Antibody Fv designs against an HTH cro/C1-type domain-containing protein from Thermoplasmata

Target sequence: MTFKTPCEKIVWNLLPAIRRELAISLINKQKLSQKEVAEKLGISEAAVSRYINGKRGGLGILKNEKVKNQIDKSAKKIINGNEEIVIKETCQVCKLLQTNEILIDIA

Starting Fv, with VH and VL each numbered sequentially: VH: QVQLVQSGSELKKPGASVKVSCKASEYTFTDYAINWVKQAPGQGFEWMGWINTDTGKPTYAQGFTGRFVFSLDTSVSTAYLQISSLKAEDTATYYCANDYYYVIYYWGQGTTVTVSS VL: DVVMTQTPPSLPVNPGEPASISCRSSQSLVDSWGDTYLHWYLQKPGQSPQLLIYKASNRASGVPDRFSGSGSGTDFTLKISWVEAEDVGVYFCSQDYELPETFGGGTKLEIK

Every structure and binding effect described here was computed, and none was measured.

Candidate 1. The changes were Y to N at position 100 of VH and Y to L at position 97 of VL. VH Y100 had grazed target A107, while VL Y97 lay against target S44 and hydrogen-bonded to it through the backbone. With this pair, the binder ended up binding far worse in prediction. No reliable pose emerged. Leucine keeps the backbone groups, so lost ring packing at either site was a possible cause.

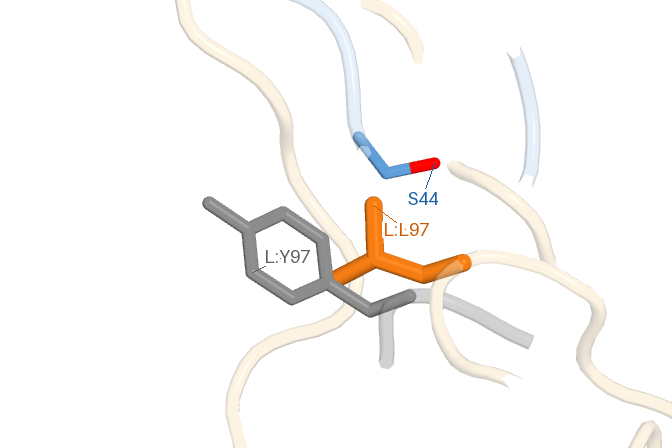
Y to L at VL position 97 beside target S44, with the old side chain gray, the new one orange and target residues blue. In every panel, a dashed line is a polar contact in that particular model; the text follows the consensus of the predictions, so the two can differ.

Candidate 2. This combined Y to F at position 102 of VH with Y to K at position 37 of VL. VH Y102, in CDR-H3, had rested on target P16, R50 and Y51, and VL Y37 on target A47. The modelled interface was plausibly much less stable than the parent sequence's, and its geometry was uncertain. Either removing a hydroxyl or replacing a ring with a positive charge could have been responsible.

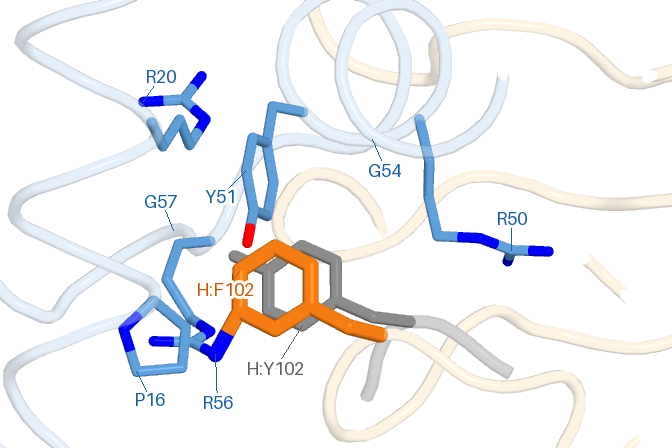
Y to F at VH position 102, near target P16, R50 and Y51.

Candidate 3. The changes were T to Y at position 30 of VH and D to T at position 31 of VL. VH T30 had brushed target K55, and VL D31 had sat against target I43. Predicted binding was far lower, with no dependable placement of the Fv. These modest starting contacts did not explain so large a drop.

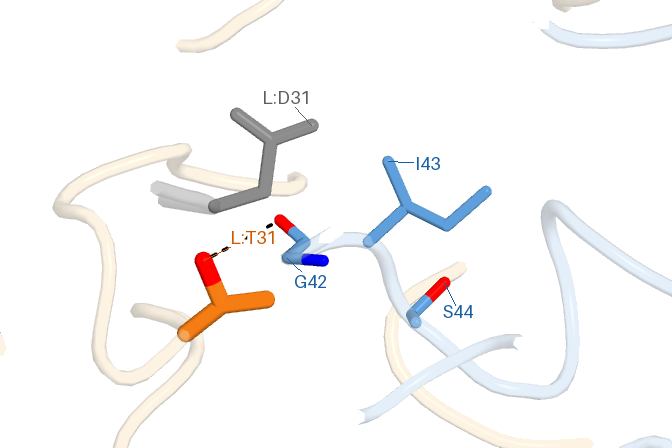
D to T at VL position 31, with target G42, I43 and S44.

Candidate 4. Y to F at position 102 of VH was paired with W to Y at position 33 of VL. VH Y102 had contacted target P16, R50 and Y51. VL W33, in CDR-L1, had nestled among target F3, T5, R19, G42, V86, I87 and T90 and hydrogen-bonded to the backbone of L41. The pair amounted to a large predicted downgrade to binding, and the pose was unresolved. Tyrosine may have been unable to match the indole's breadth and hydrogen bond, although the VH change was also suspect.

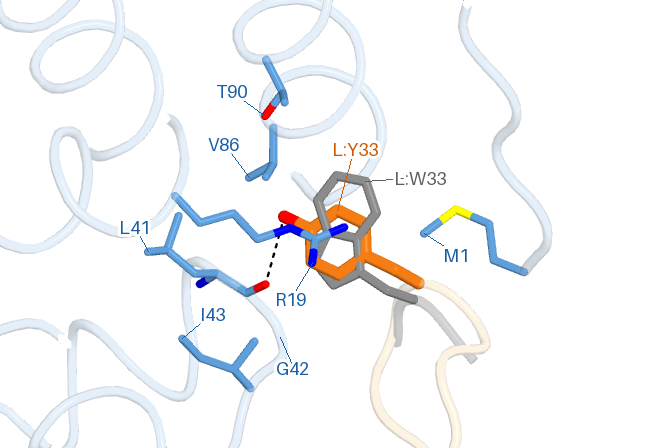
W to Y at VL position 33, among target R19, L41, G42, V86 and T90.

Candidate 5. Both changes lay in VL: D to L at position 31 and G to M at position 34. D31 had leaned on target I43, and G34 had no persistent target contact. Carrying these, the Fv was predicted to be a much weaker binder than the parent sequence. No trustworthy complex was obtained. Glycine permits tight turns, so replacing it may have distorted the loop presenting VL W33.

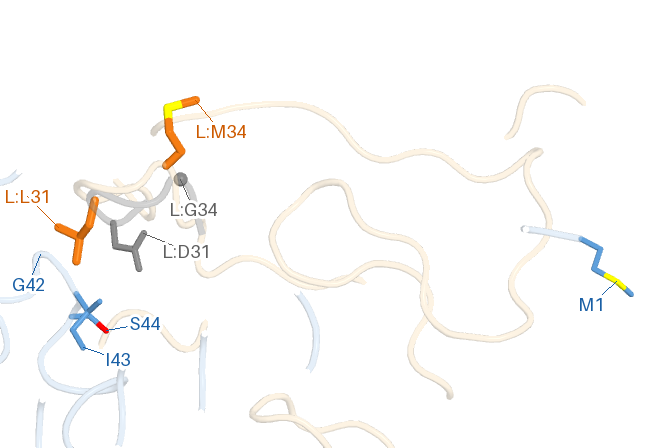
D to L at VL position 31 and G to M at VL position 34, near target G42, I43 and S44.

Candidate 6. VL received D to N at position 35 and Y to L at position 37. D35 had formed a salt bridge with target R19, and Y37 had covered target A47. The binder ended up with far worse computed binding and no settled orientation. Asparagine resembles aspartate but lacks its charge, so losing the ion pair was a plausible contributor, alongside losing the ring.

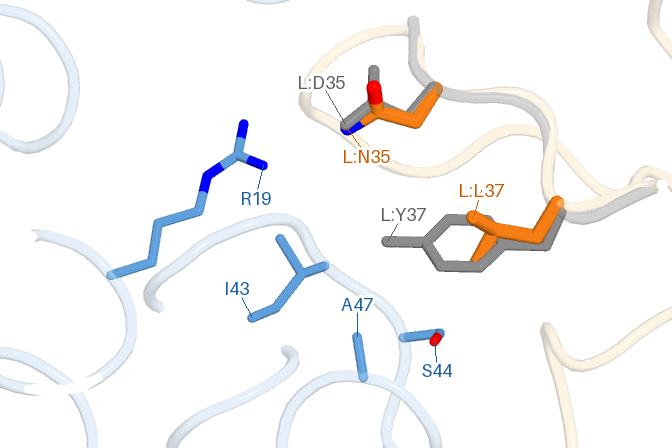
D to N at VL position 35 and Y to L at VL position 37, overlaid on the parent's pose near target R19 and A47.

Candidate 7. The changes were A to L at position 33 of VH and D to E at position 35 of VL. VH A33 had only just reached target N53, and VL D35 had paired with target R19. The modelled interface was plausibly more stable, and this became the parent sequence. VH L33 packed against target R50, N53 and G54, while VL E35 kept the salt bridge. Leucine probably filled space that alanine left open, though neither change was tested alone.

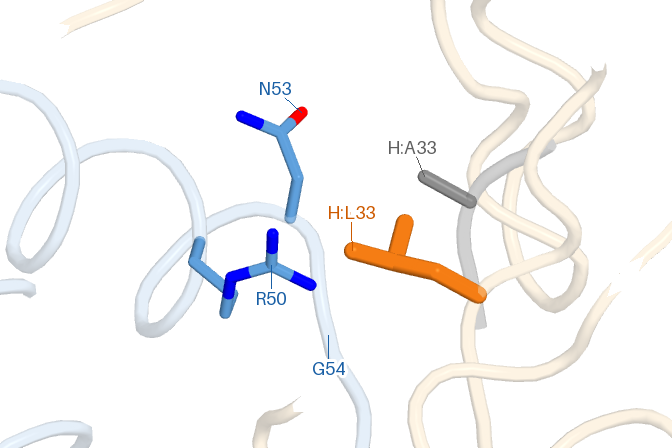
A to L at VH position 33, with target R50, N53 and G54.

Candidate 8. VL received D to P at position 31, E to V at position 35 and E to I at position 98. D31 had contacted target I43, E35 had paired with target R19, and E98 had skimmed target A46. Predicted binding was much lower, and no credible pose was found. Valine could not form the salt bridge, and proline may have bent CDR-L1 unfavorably.

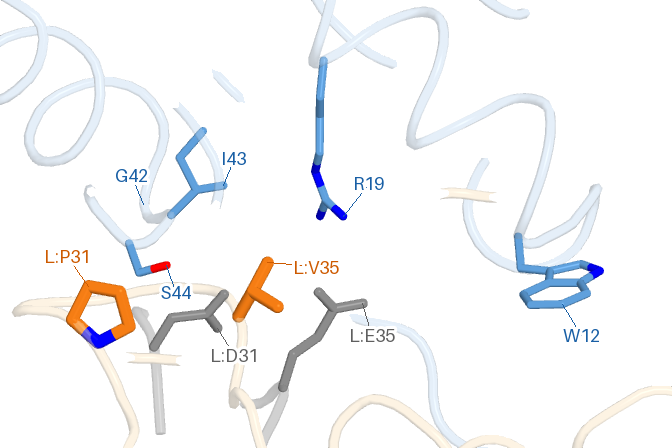
D to P at VL position 31 and E to V at VL position 35, near target R19, G42 and I43.

Candidate 9. This combined L to G at position 33 of VH with E to L at position 98 of VL. VH L33 had pressed against target R50, N53 and G54, whereas VL E98 had lightly touched target A46. The pair was a major downgrade to predicted binding. VH G33 made a backbone-to-backbone hydrogen bond with target N53, but leucine's packing was gone, as was the bond from VH N52 to that residue's backbone. VL L98 remained peripheral. The new bond probably could not compensate for the emptied space.

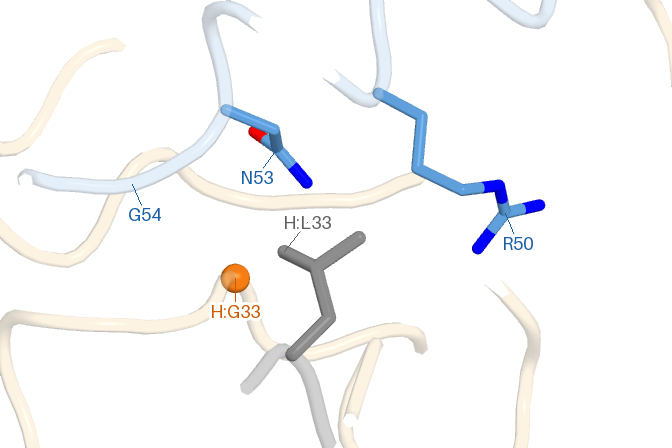
L to G at VH position 33, with target R50, N53 and G54.

Candidate 10. The changes were D to F at position 99 of VH and Y to D at position 37 of VL. VH D99 had made only slight contact with target R50 in this parent, and VL Y37 had rested on target A47. Carrying both, the Fv was expected to bind far more weakly than the parent sequence, and its position was indeterminate. A bulky neutral ring may have suited the arginine's surroundings poorly, but the VL change could also have mattered.

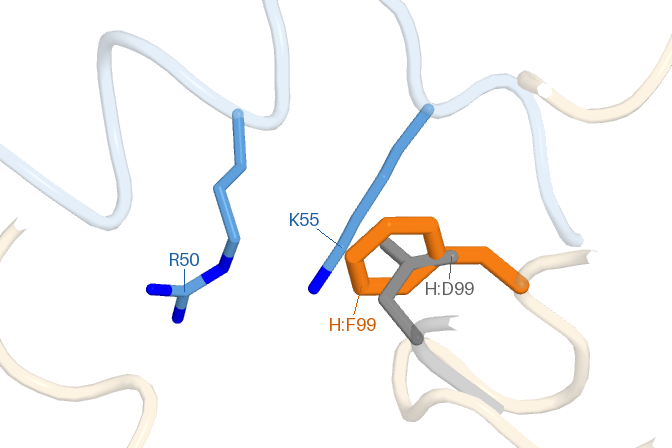
D to F at VH position 99, near target R50 and K55.

Candidate 11. VH received L to W at position 33 and Y to T at position 102. L33 had contacted target R50, N53 and G54, and Y102 had lain across target P16, R50, Y51 and R56. The binder ended up binding much worse in the model, without a convincing pose. Tryptophan may have overfilled its site, while threonine was probably too short to replace the ring.

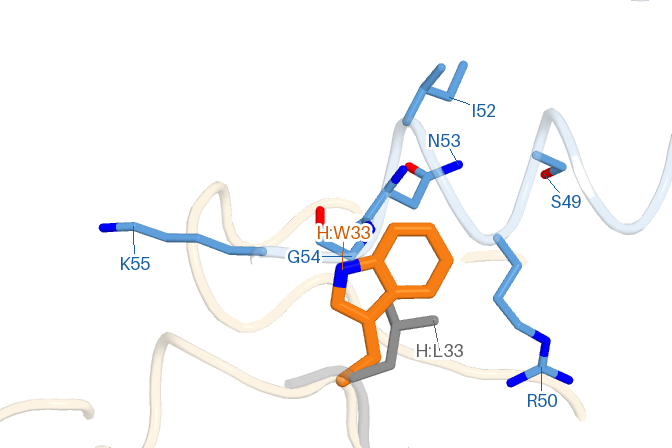
L to W at VH position 33, overlaid on the parent's pose beside target R50, N53 and G54.

Candidate 12. Both changes lay in CDR-L3 of VL: E to Q at position 98 and E to W at position 101. E98 had grazed target A46, and E101 had formed a salt bridge with target R50. The predicted interface was plausibly more stable, and both changes were carried forward. VL W101 packed on target A46 and R50, while VL Q98 stayed marginal. VH Y102 gained a backbone hydrogen bond with target R50, and VL Y37 lost its packing on target A47. With other acids still near the arginine, an aromatic face may have been worth more than another charge.

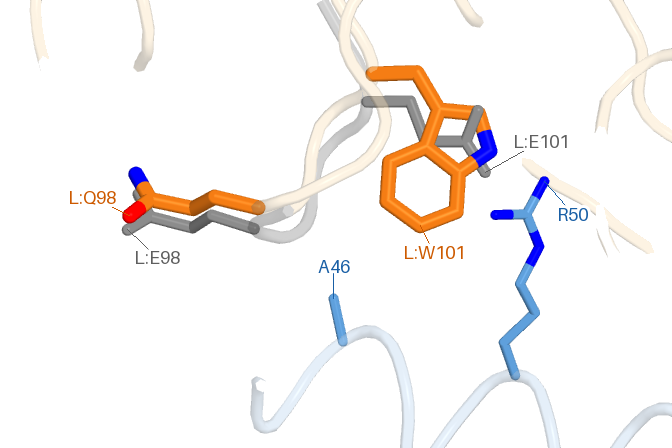
E to W at VL position 101 and E to Q at VL position 98, with target A46 and R50.

Candidate 13. The changes were Y to H at position 102 of VH and D to G at position 96 of VL. VH Y102 had contacted target P16, R50 and Y51, with a backbone hydrogen bond to R50. VL D96 had lain against that arginine and formed a salt bridge with it. Computed binding was far lower, and no arrangement stood out as reliable. Shrinking the ring and removing the acid together probably left target R50 poorly supported.

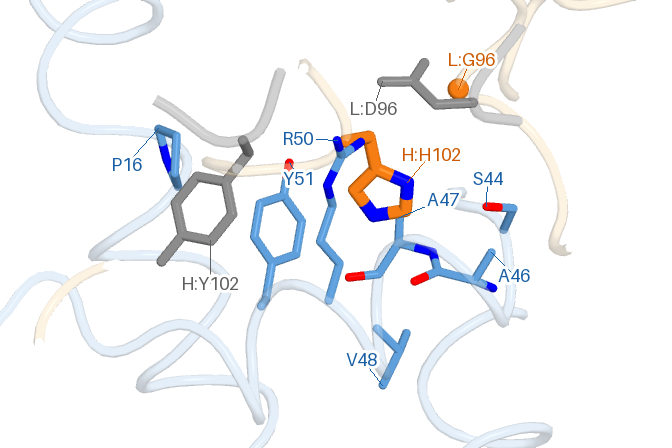
Y to H at VH position 102 and D to G at VL position 96, overlaid on the parent's pose near target P16, R50 and Y51.

Candidate 14. VH received D to Q at position 99 and Y to W at position 101, and VL received D to R at position 96. Both aspartates had formed salt bridges with target R50, while VH Y101 had packed against and hydrogen-bonded to target R56. The set was a severe predicted downgrade to binding and gave no secure pose. Removing both acids and placing a positive charge beside target R50 probably turned attraction into repulsion.

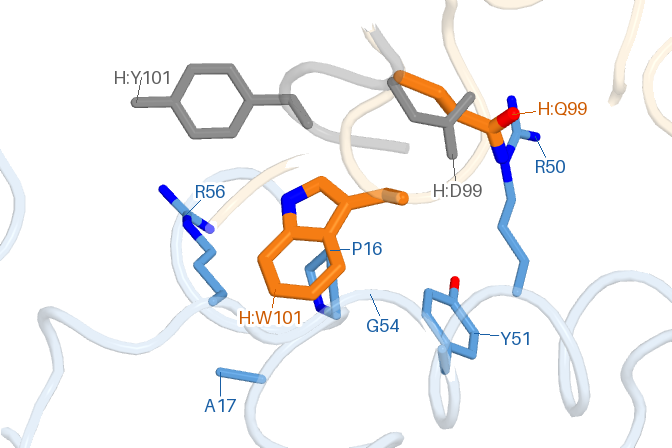
D to Q at VH position 99 and Y to W at VH position 101, overlaid on the parent's pose near target R50 and R56.

Candidate 15. The changes were I to M at position 34 of VH, Y to K at position 101 of VH and D to N at position 31 of VL. VH I34 had no lasting target contact, VH Y101 had engaged target R56, and VL D31 had brushed target G42 and I43. Carrying these, the Fv was predicted to be a stronger binder than the parent sequence, which it replaced. VH K101 packed on target I106, VH M34 stayed off the interface, and VL N31 lightly touched target R19, G42 and I43. These contacts did not clearly explain the gain.

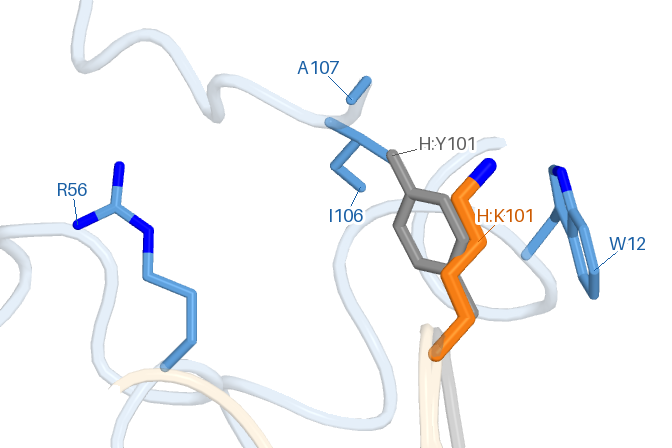
Y to K at VH position 101, with target R56, I106 and A107.

Candidate 16. VH received L to N at position 33 and W to Y at position 50. L33 had sat against target R50, N53 and G54, and W50 against target S49 and R50. The binder ended up with worse predicted binding. Both replacements made only glancing contact. VH Y32 also lost its packing on target R56, VH Y102 its hydrogen bond to the target G54 backbone, and VL D96 its packing on target R50. Reduced hydrophobic bulk apparently loosened the whole patch.

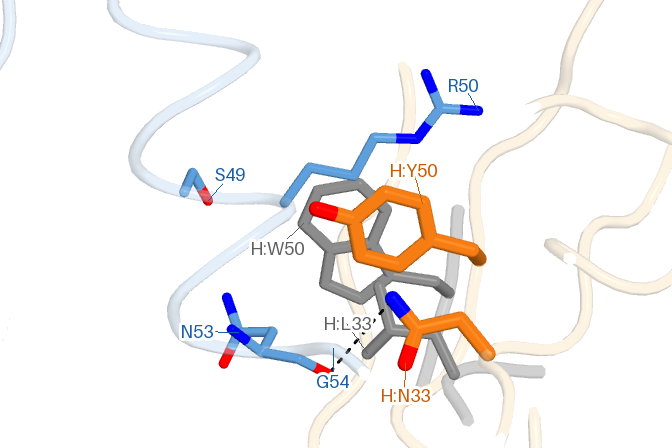
L to N at VH position 33 and W to Y at VH position 50, with target S49, R50, N53 and G54.

Candidate 17. VH received Y to I at position 32 and D to W at position 54, and VL received N to F at position 31. VH Y32 had rested on target R56, VH D54 had formed a salt bridge with target K55, and VL N31 had skimmed target R19, G42 and I43. The modelled interface was plausibly far less stable, and the pose shifted. VH I32 lost contact, VH W54 met target R56, and VL F31 packed on target G42, I43 and S44. Backbone hydrogen bonds from VL S32 to target G42 and VH Y102 to target G54 disappeared. The added packing, including VL W33 on target L41 and E83, apparently did not offset the lost polar contacts.

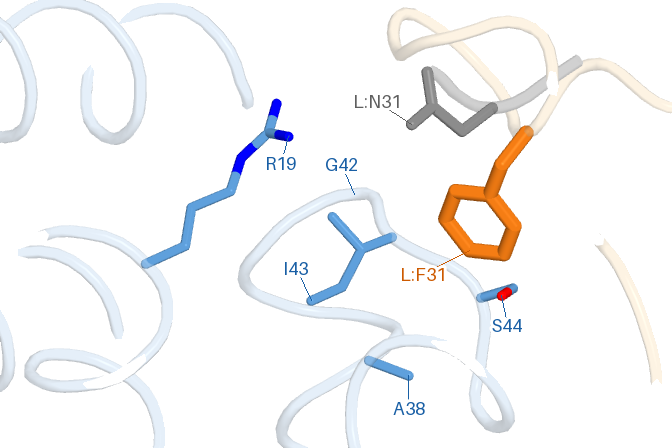
N to F at VL position 31, with target G42, I43 and S44.

The best design was candidate 15, which retained the changes from candidates 7 and 12. It had a confidently modelled interface and was predicted to bind far better than the starting Fv.

Final sequence: VH: QVQLVQSGSELKKPGASVKVSCKASEYTFTDYLMNWVKQAPGQGFEWMGWINTDTGKPTYAQGFTGRFVFSLDTSVSTAYLQISSLKAEDTATYYCANDYKYVIYYWGQGTTVTVSS VL: DVVMTQTPPSLPVNPGEPASISCRSSQSLVNSWGETYLHWYLQKPGQSPQLLIYKASNRASGVPDRFSGSGSGTDFTLKISWVEAEDVGVYFCSQDYQLPWTFGGGTKLEIK

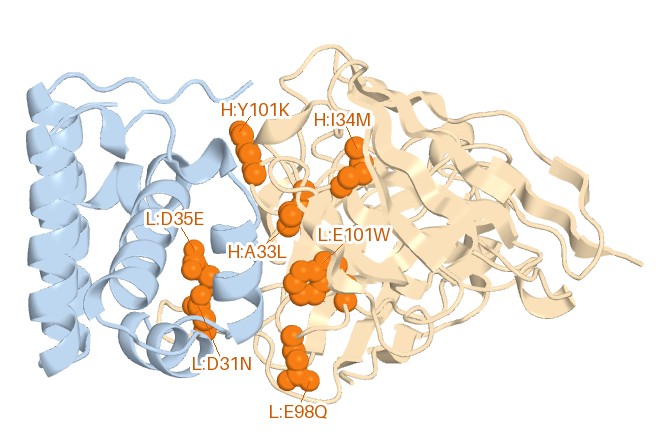
The final complex, with the target pale blue, the binder pale orange and side chains that differ from the start as orange spheres.

Because changes were always combined, preferences at single positions remained inferences. The predictions favored surrounding target R50 with both acids and packing surfaces: aspartates at VH 99 and VL 96, tryptophans at VH 50 and VL 101, and tyrosine at VH 102. VH 33 appeared to need a medium-sized hydrophobic side chain, with leucine favored over alanine, glycine, asparagine and tryptophan.

Elsewhere, the predictions favored VL W33 against target R19, V86, I87 and T90, an acid at VL 35 for target R19, and VH D54 for target K55. VL S32 and Y97 held the target's G42 to S44 loop through packing and backbone hydrogen bonds. VL 31 appeared to suit aspartate or asparagine, while VH 101 accepted lysine.

Predicted binding fell in every candidate that replaced VH Y102 or VL Y37, removed the charge at VL 35, or put a hydrophobic residue at VL 31 or VL 98. The predictions also favored keeping both aspartates at target R50 and avoiding added bulk that displaced backbone hydrogen bonds.